Tuning a minibinder against acyl carrier protein

The starting design is a 64-residue minibinder with four helices, modelled against a largely helical surface of acyl carrier protein.

Target sequence: MTTTADTILTEITGMLVEIVGDEFLLSEEVTMRTTFNEDLALESIEFVALAELLHHRYGSDVDLMGFLAEKDMDAILAMSVGELVTHIGRVTHTSLARAASASAPAAPAIPAAPSPSPTPAG

Starting binder: RRRRSIRERRLERRARLLGRREGFFFSFEYLMERIQSAIRAASGETKAEAVRRVFEEVARELRR

Co-folded model of the target and the binder:
């Protein structure tokens, strides 16, 4: 289970390459600091396509729409790939923590277990 | 980093294919303005639902 920032960045880079095409590959590597607008001049329809790929890849739990709804205009216009990577990592990590908690059956109620029998050795 | 190659090439290609006036409707800024307008107008839906509706509308308008 390697949904680290590095893994997510690699997957998003692949999505961007698919959406934008070869020009993207020839000109610049995508990093956590690459911005969608200032660096990539990403188009509206291309960002929508990215959102669709993210939903397909990670499920609706990504909640990209809610993530965007919390940002003000200046923050959203300056958004970087790394902000998206971090958001996805948080969502994915929360799902893992929730699954781990649900799969911890080691706490059956230990009713008042009888006292351990003291050794009669005395 | 003042790498103008990818940004400038993409903006020039967009203007050539679509014209400058129509190119604005493909901009990231236009999408964000649509999103803010939809959030402000949301009355029977959540903000996230309003954003999703904008994404669907933009895709419908521009995928041609």
């Amino acid at each position: 289970m390697t949904t680290t920032a590095d893994t997510i960045l690699t997957e998003i880079t692949g999505m961007l390459v698919e959406i934008v095409g070869d020009e993207f590959l020839l000109s610049e590597e995508v990093t956590m600091r690459t911005t969608f607008n200032e660096d990539l001049a990403l188009e509206s329809i291309e960002f929508v396509a990215l959102a669709e790929l993210l939903h397909h890849r990670y499920g609706s739990d990504v909640d990209l729409m809610g993530f965007l709804a919390e940002k003000d205009m200046d923050a959203i216009l300056a958004m970087s790939v790394g902000e998206l990577v971090t958001h996805i990592g948080r969502v994915t990590h929360t799902s893992l923590a929730r699954a781990a908690s649900a799969s911890a059956p080691a706490a059956p109620a230990i009713p008042a277990a009888p006292s351990p029998s003291p050794t009669p050795a005395g | 980093r003042r790498r103008r190659s990818i940004r400038e090439r993409r903006l020039e290609r967009r203007a050539r294919l679509l014209g400058r006036r129509e190119g604005f409707f493909f901009s990231f800024e236009y999408l964000m303005e649509r999103i803010q307008s939809a959030i402000r107008a949301a009355s029977g839906e959540t903000k996230a639902e309003a954003v999703r509706r904008v994404f669907e509308e933009v895709a419908r308008e521009l995928r041609r």

Binder helix 1 sets arginines against target Glu43 and Glu46, and helix 2 hydrogen-bonds through its backbone to target Ser44. Helices 3 and 4 cover a hydrophobic patch that includes target Phe47, Met65, Leu68 and Leu77. All structures and binding outcomes here are computed predictions, with no experiment behind them. Each variant edits the incumbent, the best binder so far.

1. Q: Can the Phe28Leu and Ala48Leu variant out-bind the incumbent? A: No, it is predicted to fall short. Binder Phe28 lay against target Phe36, Phe47 and Leu77, and binder Ala48 against target Met65. The variant cannot be placed reliably, so contacts cannot explain the loss.

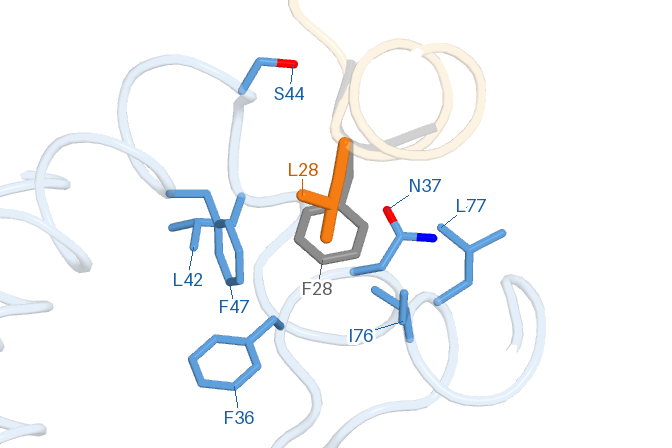
Phe28Leu near target Phe36, Phe47 and Leu77, with the old side chain gray, the new one orange and target residues blue. In every panel, a dashed line is a polar contact in that particular model; the text follows the consensus of the predictions, so the two can differ.

2. Q: Do Phe55Trp and Ala59Leu strengthen, weaken or preserve binding? A: They weaken it, by this prediction. Binder Leu59 settles against target Val48, but the tryptophan loses phenylalanine's contact with target Leu68, and contacts shift elsewhere. The added bulk may unseat the hydrophobic face.

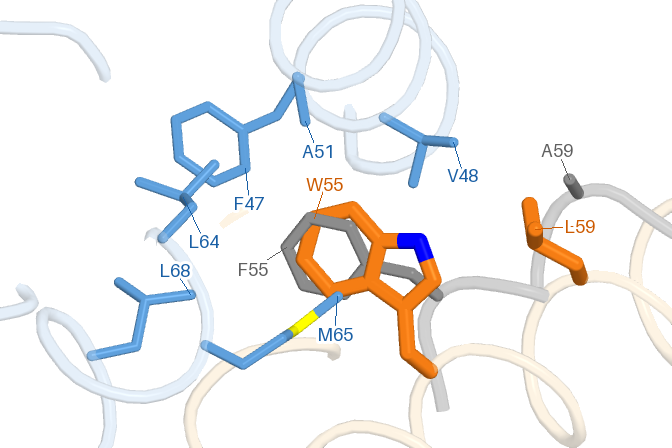
Phe55Trp and Ala59Leu near target Phe47, Val48 and Leu68.

3. Q: Ile6Tyr with Leu18Tyr would impair recognition of the target. True? A: Not true; predicted recognition improves, and both edits carry forward. Binder position 6 keeps target Leu40 and trades target Ser27 for Phe24 and Glu28. Position 18 makes no lasting contact either way, so aromatic packing at 6 is the likelier cause, though it is not isolated.

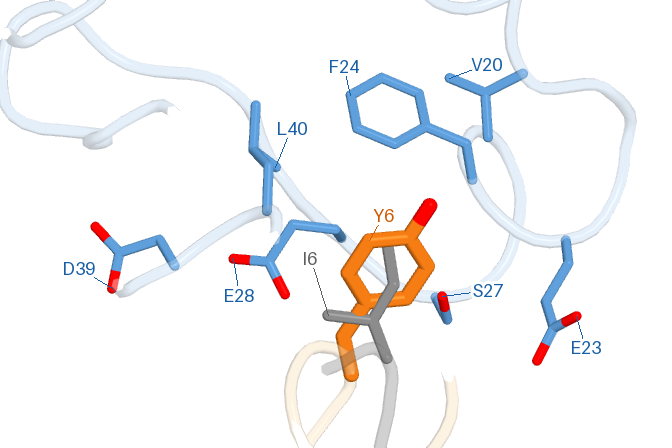
Ile6Tyr near target Phe24, Glu28 and Leu40.

4. Q: Do Phe28Tyr and Met32Val leave the target bound more firmly? A: Yes, more firmly as modelled, and both are kept. Binder Tyr28 retains the ring's contacts and adds a hydrogen bond to the backbone of target Ile76. Binder Val32 exchanges target Phe47 for Met73. These changes may outweigh hydrogen bonds lost elsewhere, to target Ser44 and Lys71.

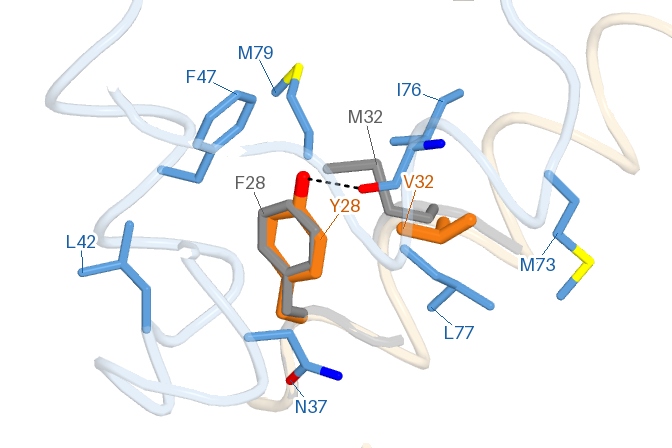
Phe28Tyr and Met32Val near target Phe47, Met73 and Ile76.

5. Q: Is the Arg7Ala and Val51Ile variant likely to gain or lose affinity? A: It is predicted to gain, and becomes the incumbent. Alanine gives up arginine's hydrogen bond to target Asn37, while isoleucine reaches target Leu68 as well as Met65 and Ala69. Binder Arg14 also gains a salt bridge to target Glu43. Fuller packing and charge pairing could both contribute.

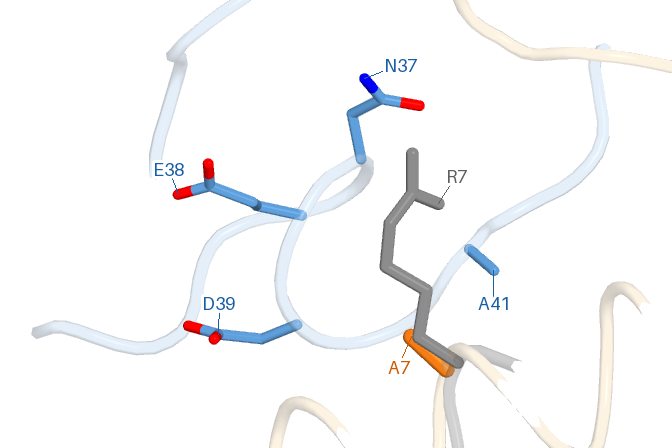
Arg7Ala near target Asn37, Glu38 and Ala41.

6. Q: Can the Ile39Glu and Ile51Met variant out-bind the incumbent? A: No, its computed binding falls short. Position 39 only grazes target Met73 before and after, while methionine at 51 loses target Leu68. A flexible chain may fill this spot less well, and the new charge near a hydrophobic surface may also hurt.

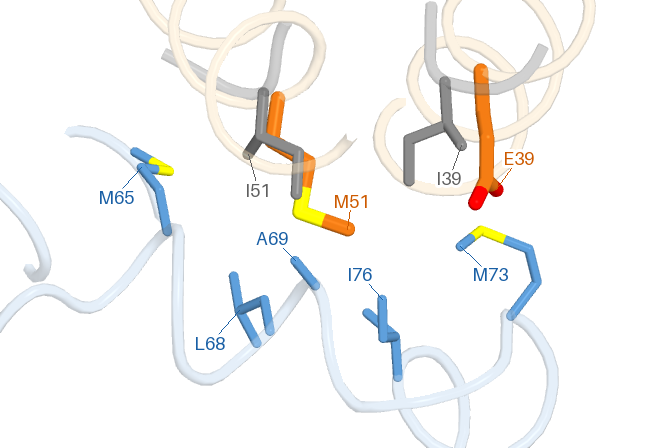
Ile51Met and Ile39Glu near target Met65, Leu68 and Met73.

7. Q: What is the best estimate for binding with Arg3Asn and Arg14Glu: stronger, weaker or preserved? A: Weaker, by prediction. Binder Arg3 merely brushed target Asp39, and asparagine makes no lasting contact. Binder Arg14 bonded to the backbone of target Ala41 and paired with target Glu43. Glutamate loses both and puts like charges together, the probable cost.

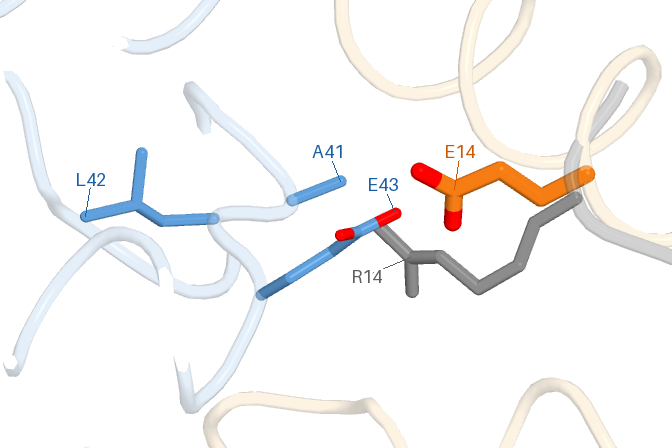
Arg14Glu near target Ala41 and Glu43.

8. Q: Leu17Lys with Phe26Leu would impair recognition. True? A: Not true; modelled recognition improves, and both edits join the incumbent. Position 17 has no steady partner on the target, and position 26 keeps its backbone hydrogen bonds to target Ser44. The contacts do not explain the gain.

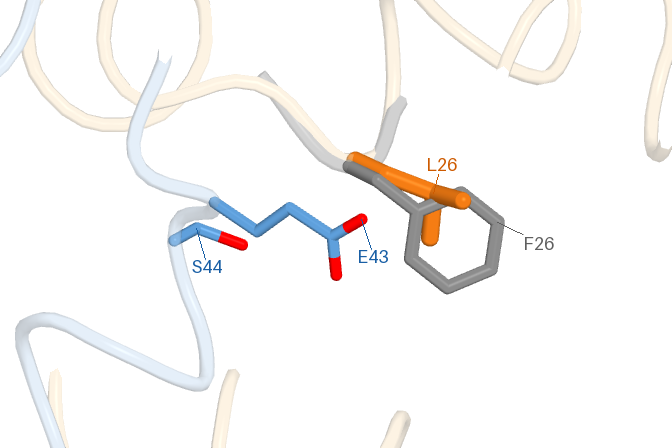
Phe26Leu near target Glu43 and Ser44.

9. Q: Is the target held more firmly with Tyr6Asp and Phe55Leu? A: No, less firmly, as predicted. Aspartate hydrogen-bonds to target Ser27 but loses the ring's packing and sits near the like-charged target Glu28. Leucine keeps target Val48 and Met65 but misses Phe47, Ala51 and Leu68. Losing either ring could be responsible.

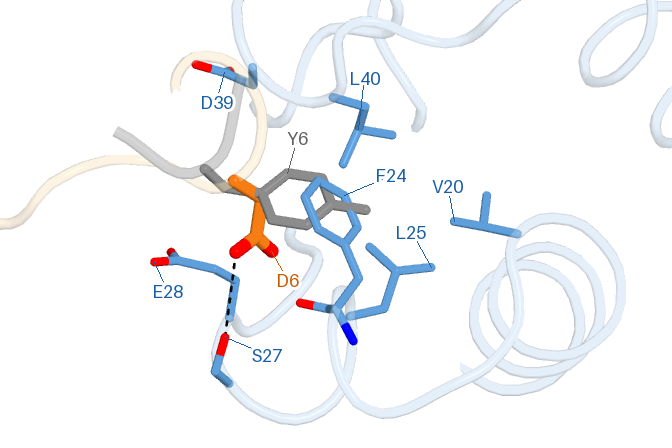
Tyr6Asp near target Phe24, Ser27 and Glu28.

10. Q: Should the Tyr6His and Glu29Ala variant gain or lose affinity? A: It is expected to lose. Histidine keeps target Phe24 and hydrogen-bonds to target Leu40, whose backbone bond to binder Arg10 disappears. It also misses target Leu25 and Glu28, while alanine scarcely reaches target Leu77, where glutamate rested. Thinner packing may explain the result.

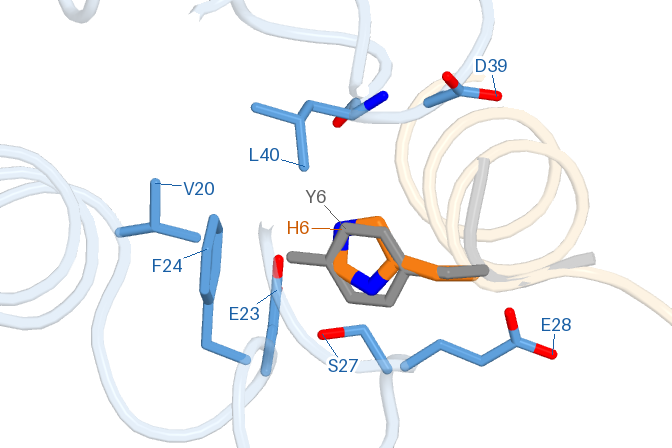
Tyr6His near target Phe24, Glu28 and Leu40.

11. Q: Do Tyr28Phe and Arg63Ala reduce affinity? A: Yes, predicted affinity drops sharply. Phenylalanine keeps the ring's packing but lacks the hydroxyl to bond with the backbone of target Ile76. Alanine loses arginine's contact with target Ile45 and salt bridge to target Glu52. Either polar anchor could matter.

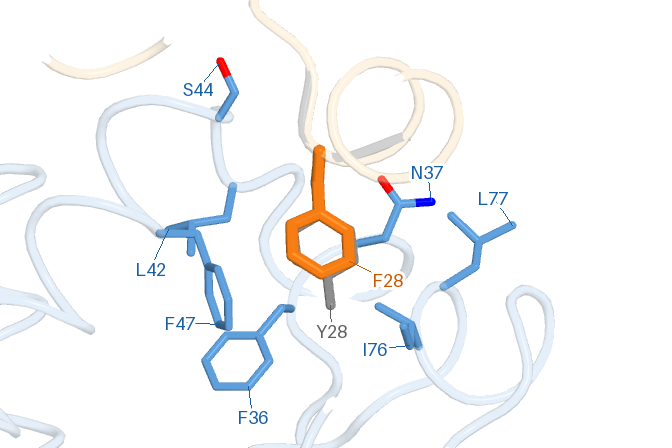
Tyr28Phe near target Phe36, Phe47 and Ile76.

12. Q: Can the Phe55Asp and Arg63Tyr variant out-bind the incumbent? A: No, it is predicted to fall far short. No dependable bound arrangement emerges, so the new contacts are unknown. Presumably a charge is poorly suited to the patch around target Phe47 and Leu68, and tyrosine cannot form a salt bridge with target Glu52.

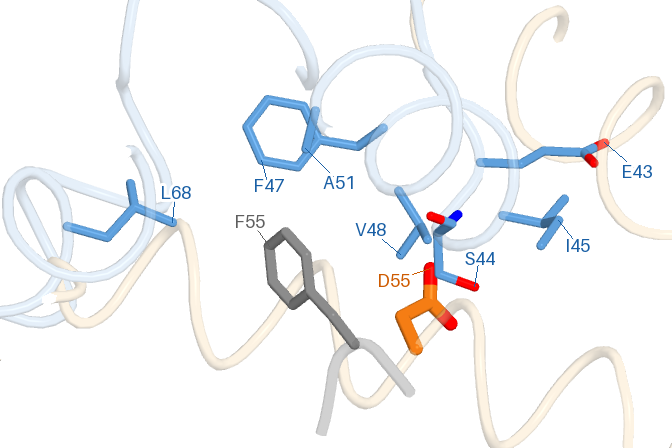
Phe55Asp near target Phe47, Val48 and Leu68, with the variant laid onto the earlier design's pose.

13. Q: Do Tyr6Ile and Arg63Ala strengthen, weaken or preserve binding? A: They weaken it, by this computed estimate. Isoleucine keeps target Phe24 and Leu40 but loses Leu25 and Glu28, and alanine again drops the bridge to target Glu52. The loss is milder than in variant 11, which shares Arg63Ala, suggesting that Tyr28Phe contributes there.

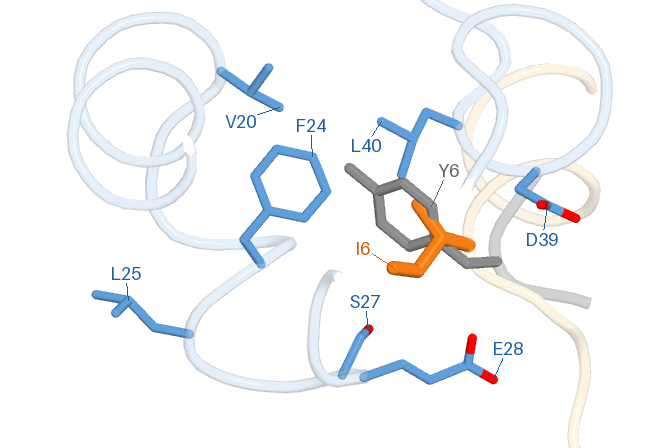
Tyr6Ile near target Phe24, Leu25 and Leu40.

14. Q: Leu31Phe with Ile35Phe would impair recognition. True? A: Not true; predicted recognition stays about steady, and the incumbent stands. Binder Phe31 adds target Val48 to Ser44 and Phe47, while binder Phe35 trades target Met73 for Leu68 and Ile76. This region seems to accept larger hydrophobic groups without rewarding them.

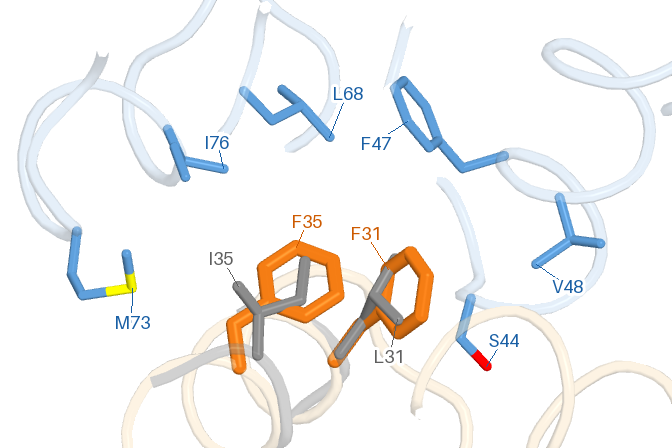
Leu31Phe and Ile35Phe near target Phe47, Val48 and Leu68.

15. Q: Do Arg13Phe and Ile51Ser leave the target bound more firmly? A: No, far less firmly as modelled. Position 13 swaps a salt bridge to target Asp22 for packing against target Val20, Gly21 and Phe24. Serine bonds to the backbone of target Met65 but loses target Leu68 and Ala69. The new contacts apparently cannot replace the lost charge pair and hydrophobic cover.

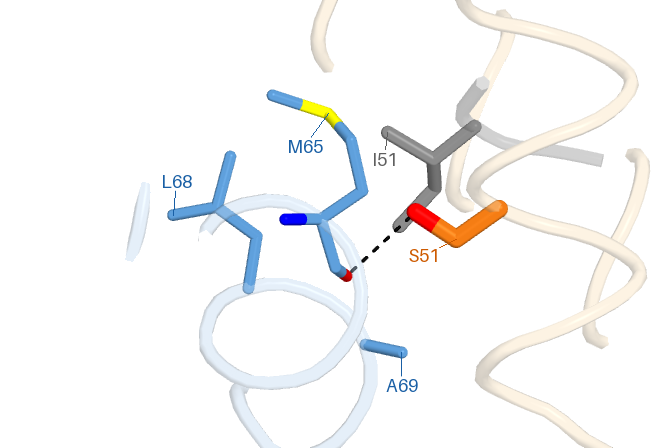
Ile51Ser near target Met65, Leu68 and Ala69.

16. Q: Is the Arg13Lys and Leu31His variant likely to gain or lose affinity? A: It is expected to lose heavily. Lysine, though still positive, does not hold the bridge to target Asp22. Histidine leaves target Ser44 and Phe47 for Ile45, and binder Tyr28 loses its packing against target Ile76. Lysine's shorter reach and histidine's polarity are both plausible causes.

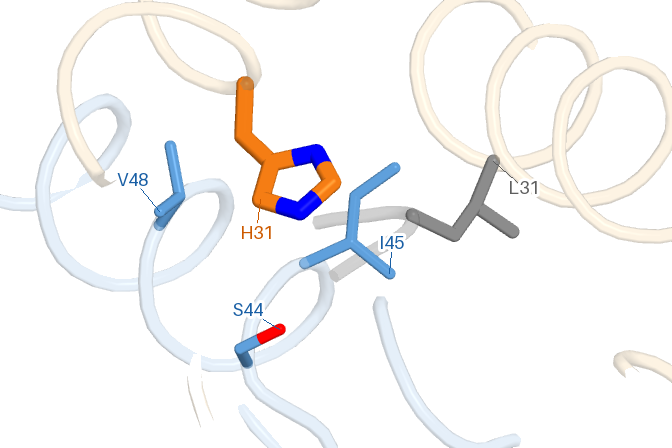
Leu31His near target Ser44, Ile45 and Val48, with the old binder laid onto the new pose.

17. Q: Do Arg14Tyr and Tyr28Met reduce affinity? A: Yes, computed affinity falls greatly. Binder Tyr14 keeps the bond to target Ala41 but not the salt bridge to target Glu43, which binder Arg10 picks up. Methionine loses target Ile76 and Leu77 and the backbone bond to target Leu42, suggesting a loosened anchor, though the edits' shares are unknown.

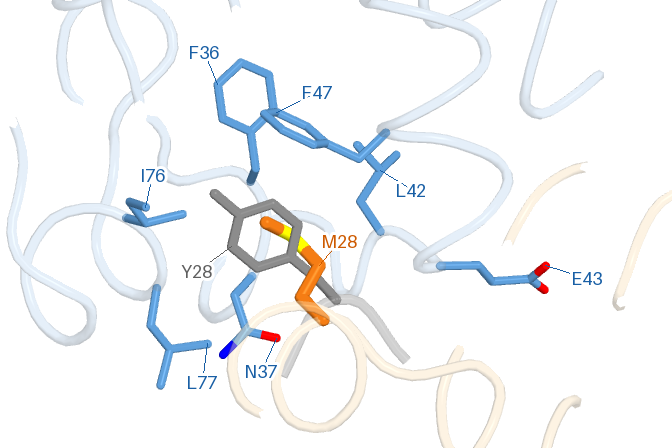
Tyr28Met near target Leu42, Phe47 and Ile76.

18. Q: Can the Arg10Tyr and Tyr28Phe variant out-bind the incumbent? A: No, its predicted binding falls far short. Binder Tyr10 still touches target Ala41 but loses arginine's bonds to the backbone of target Leu40 and Ala41 and its bridge to target Glu46. Phenylalanine again loses the bond to target Ile76. Both polar losses probably contribute.

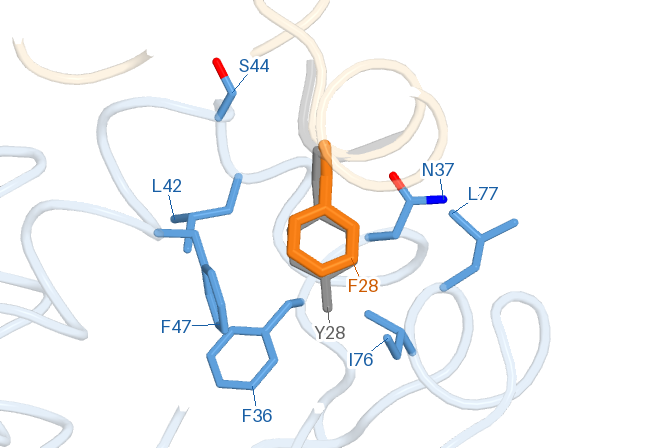
Tyr28Phe near target Asn37, Phe47 and Ile76.

The best design overall is variant 8, which carries Ile6Tyr, Arg7Ala, Leu17Lys, Leu18Tyr, Phe26Leu, Phe28Tyr, Met32Val and Val51Ile. It is predicted to bind far better than the start, with a confidently modelled interface.

Final binder: RRRRSYAERRLERRARKYGRREGFFLSYEYLVERIQSAIRAASGETKAEAIRRVFEEVARELRR

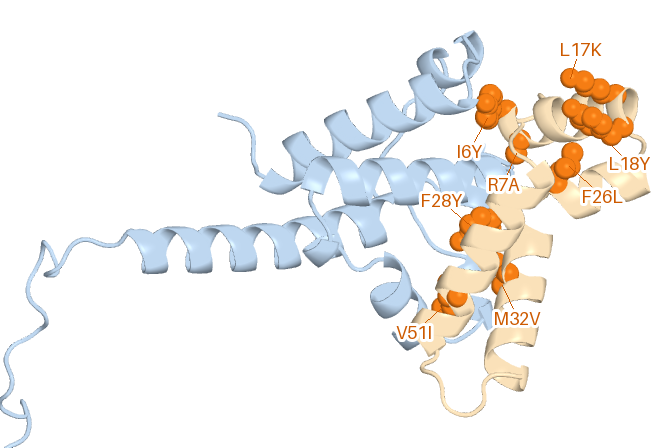
The final complex, with the target pale blue, the binder pale orange and side chains that differ from the start as orange spheres.

The predictions favor a hydrophobic face flanked by arginines, although paired edits make each position's role an inference. On that face, they favor tyrosine at binder position 28, with its ring against target Phe36 and Phe47 and a hydrogen bond to target Ile76. They also favor phenylalanine at 55 and isoleucine at 51, both reaching target Leu68, and nonpolar side chains at 31, 32 and 35. Tyrosine at 6 covers target Phe24 and Leu40, while position 26 holds target Ser44 through its backbone and needs no ring.

Binder arginines 10, 13, 14 and 63 pair with target Glu46, Asp22, Glu43 and Glu52, respectively. The predictions disfavor variants that replace those arginines, set acids beside target acids, put polar groups at 31, 51 or 55, or give up the tyrosine at 6 or 28.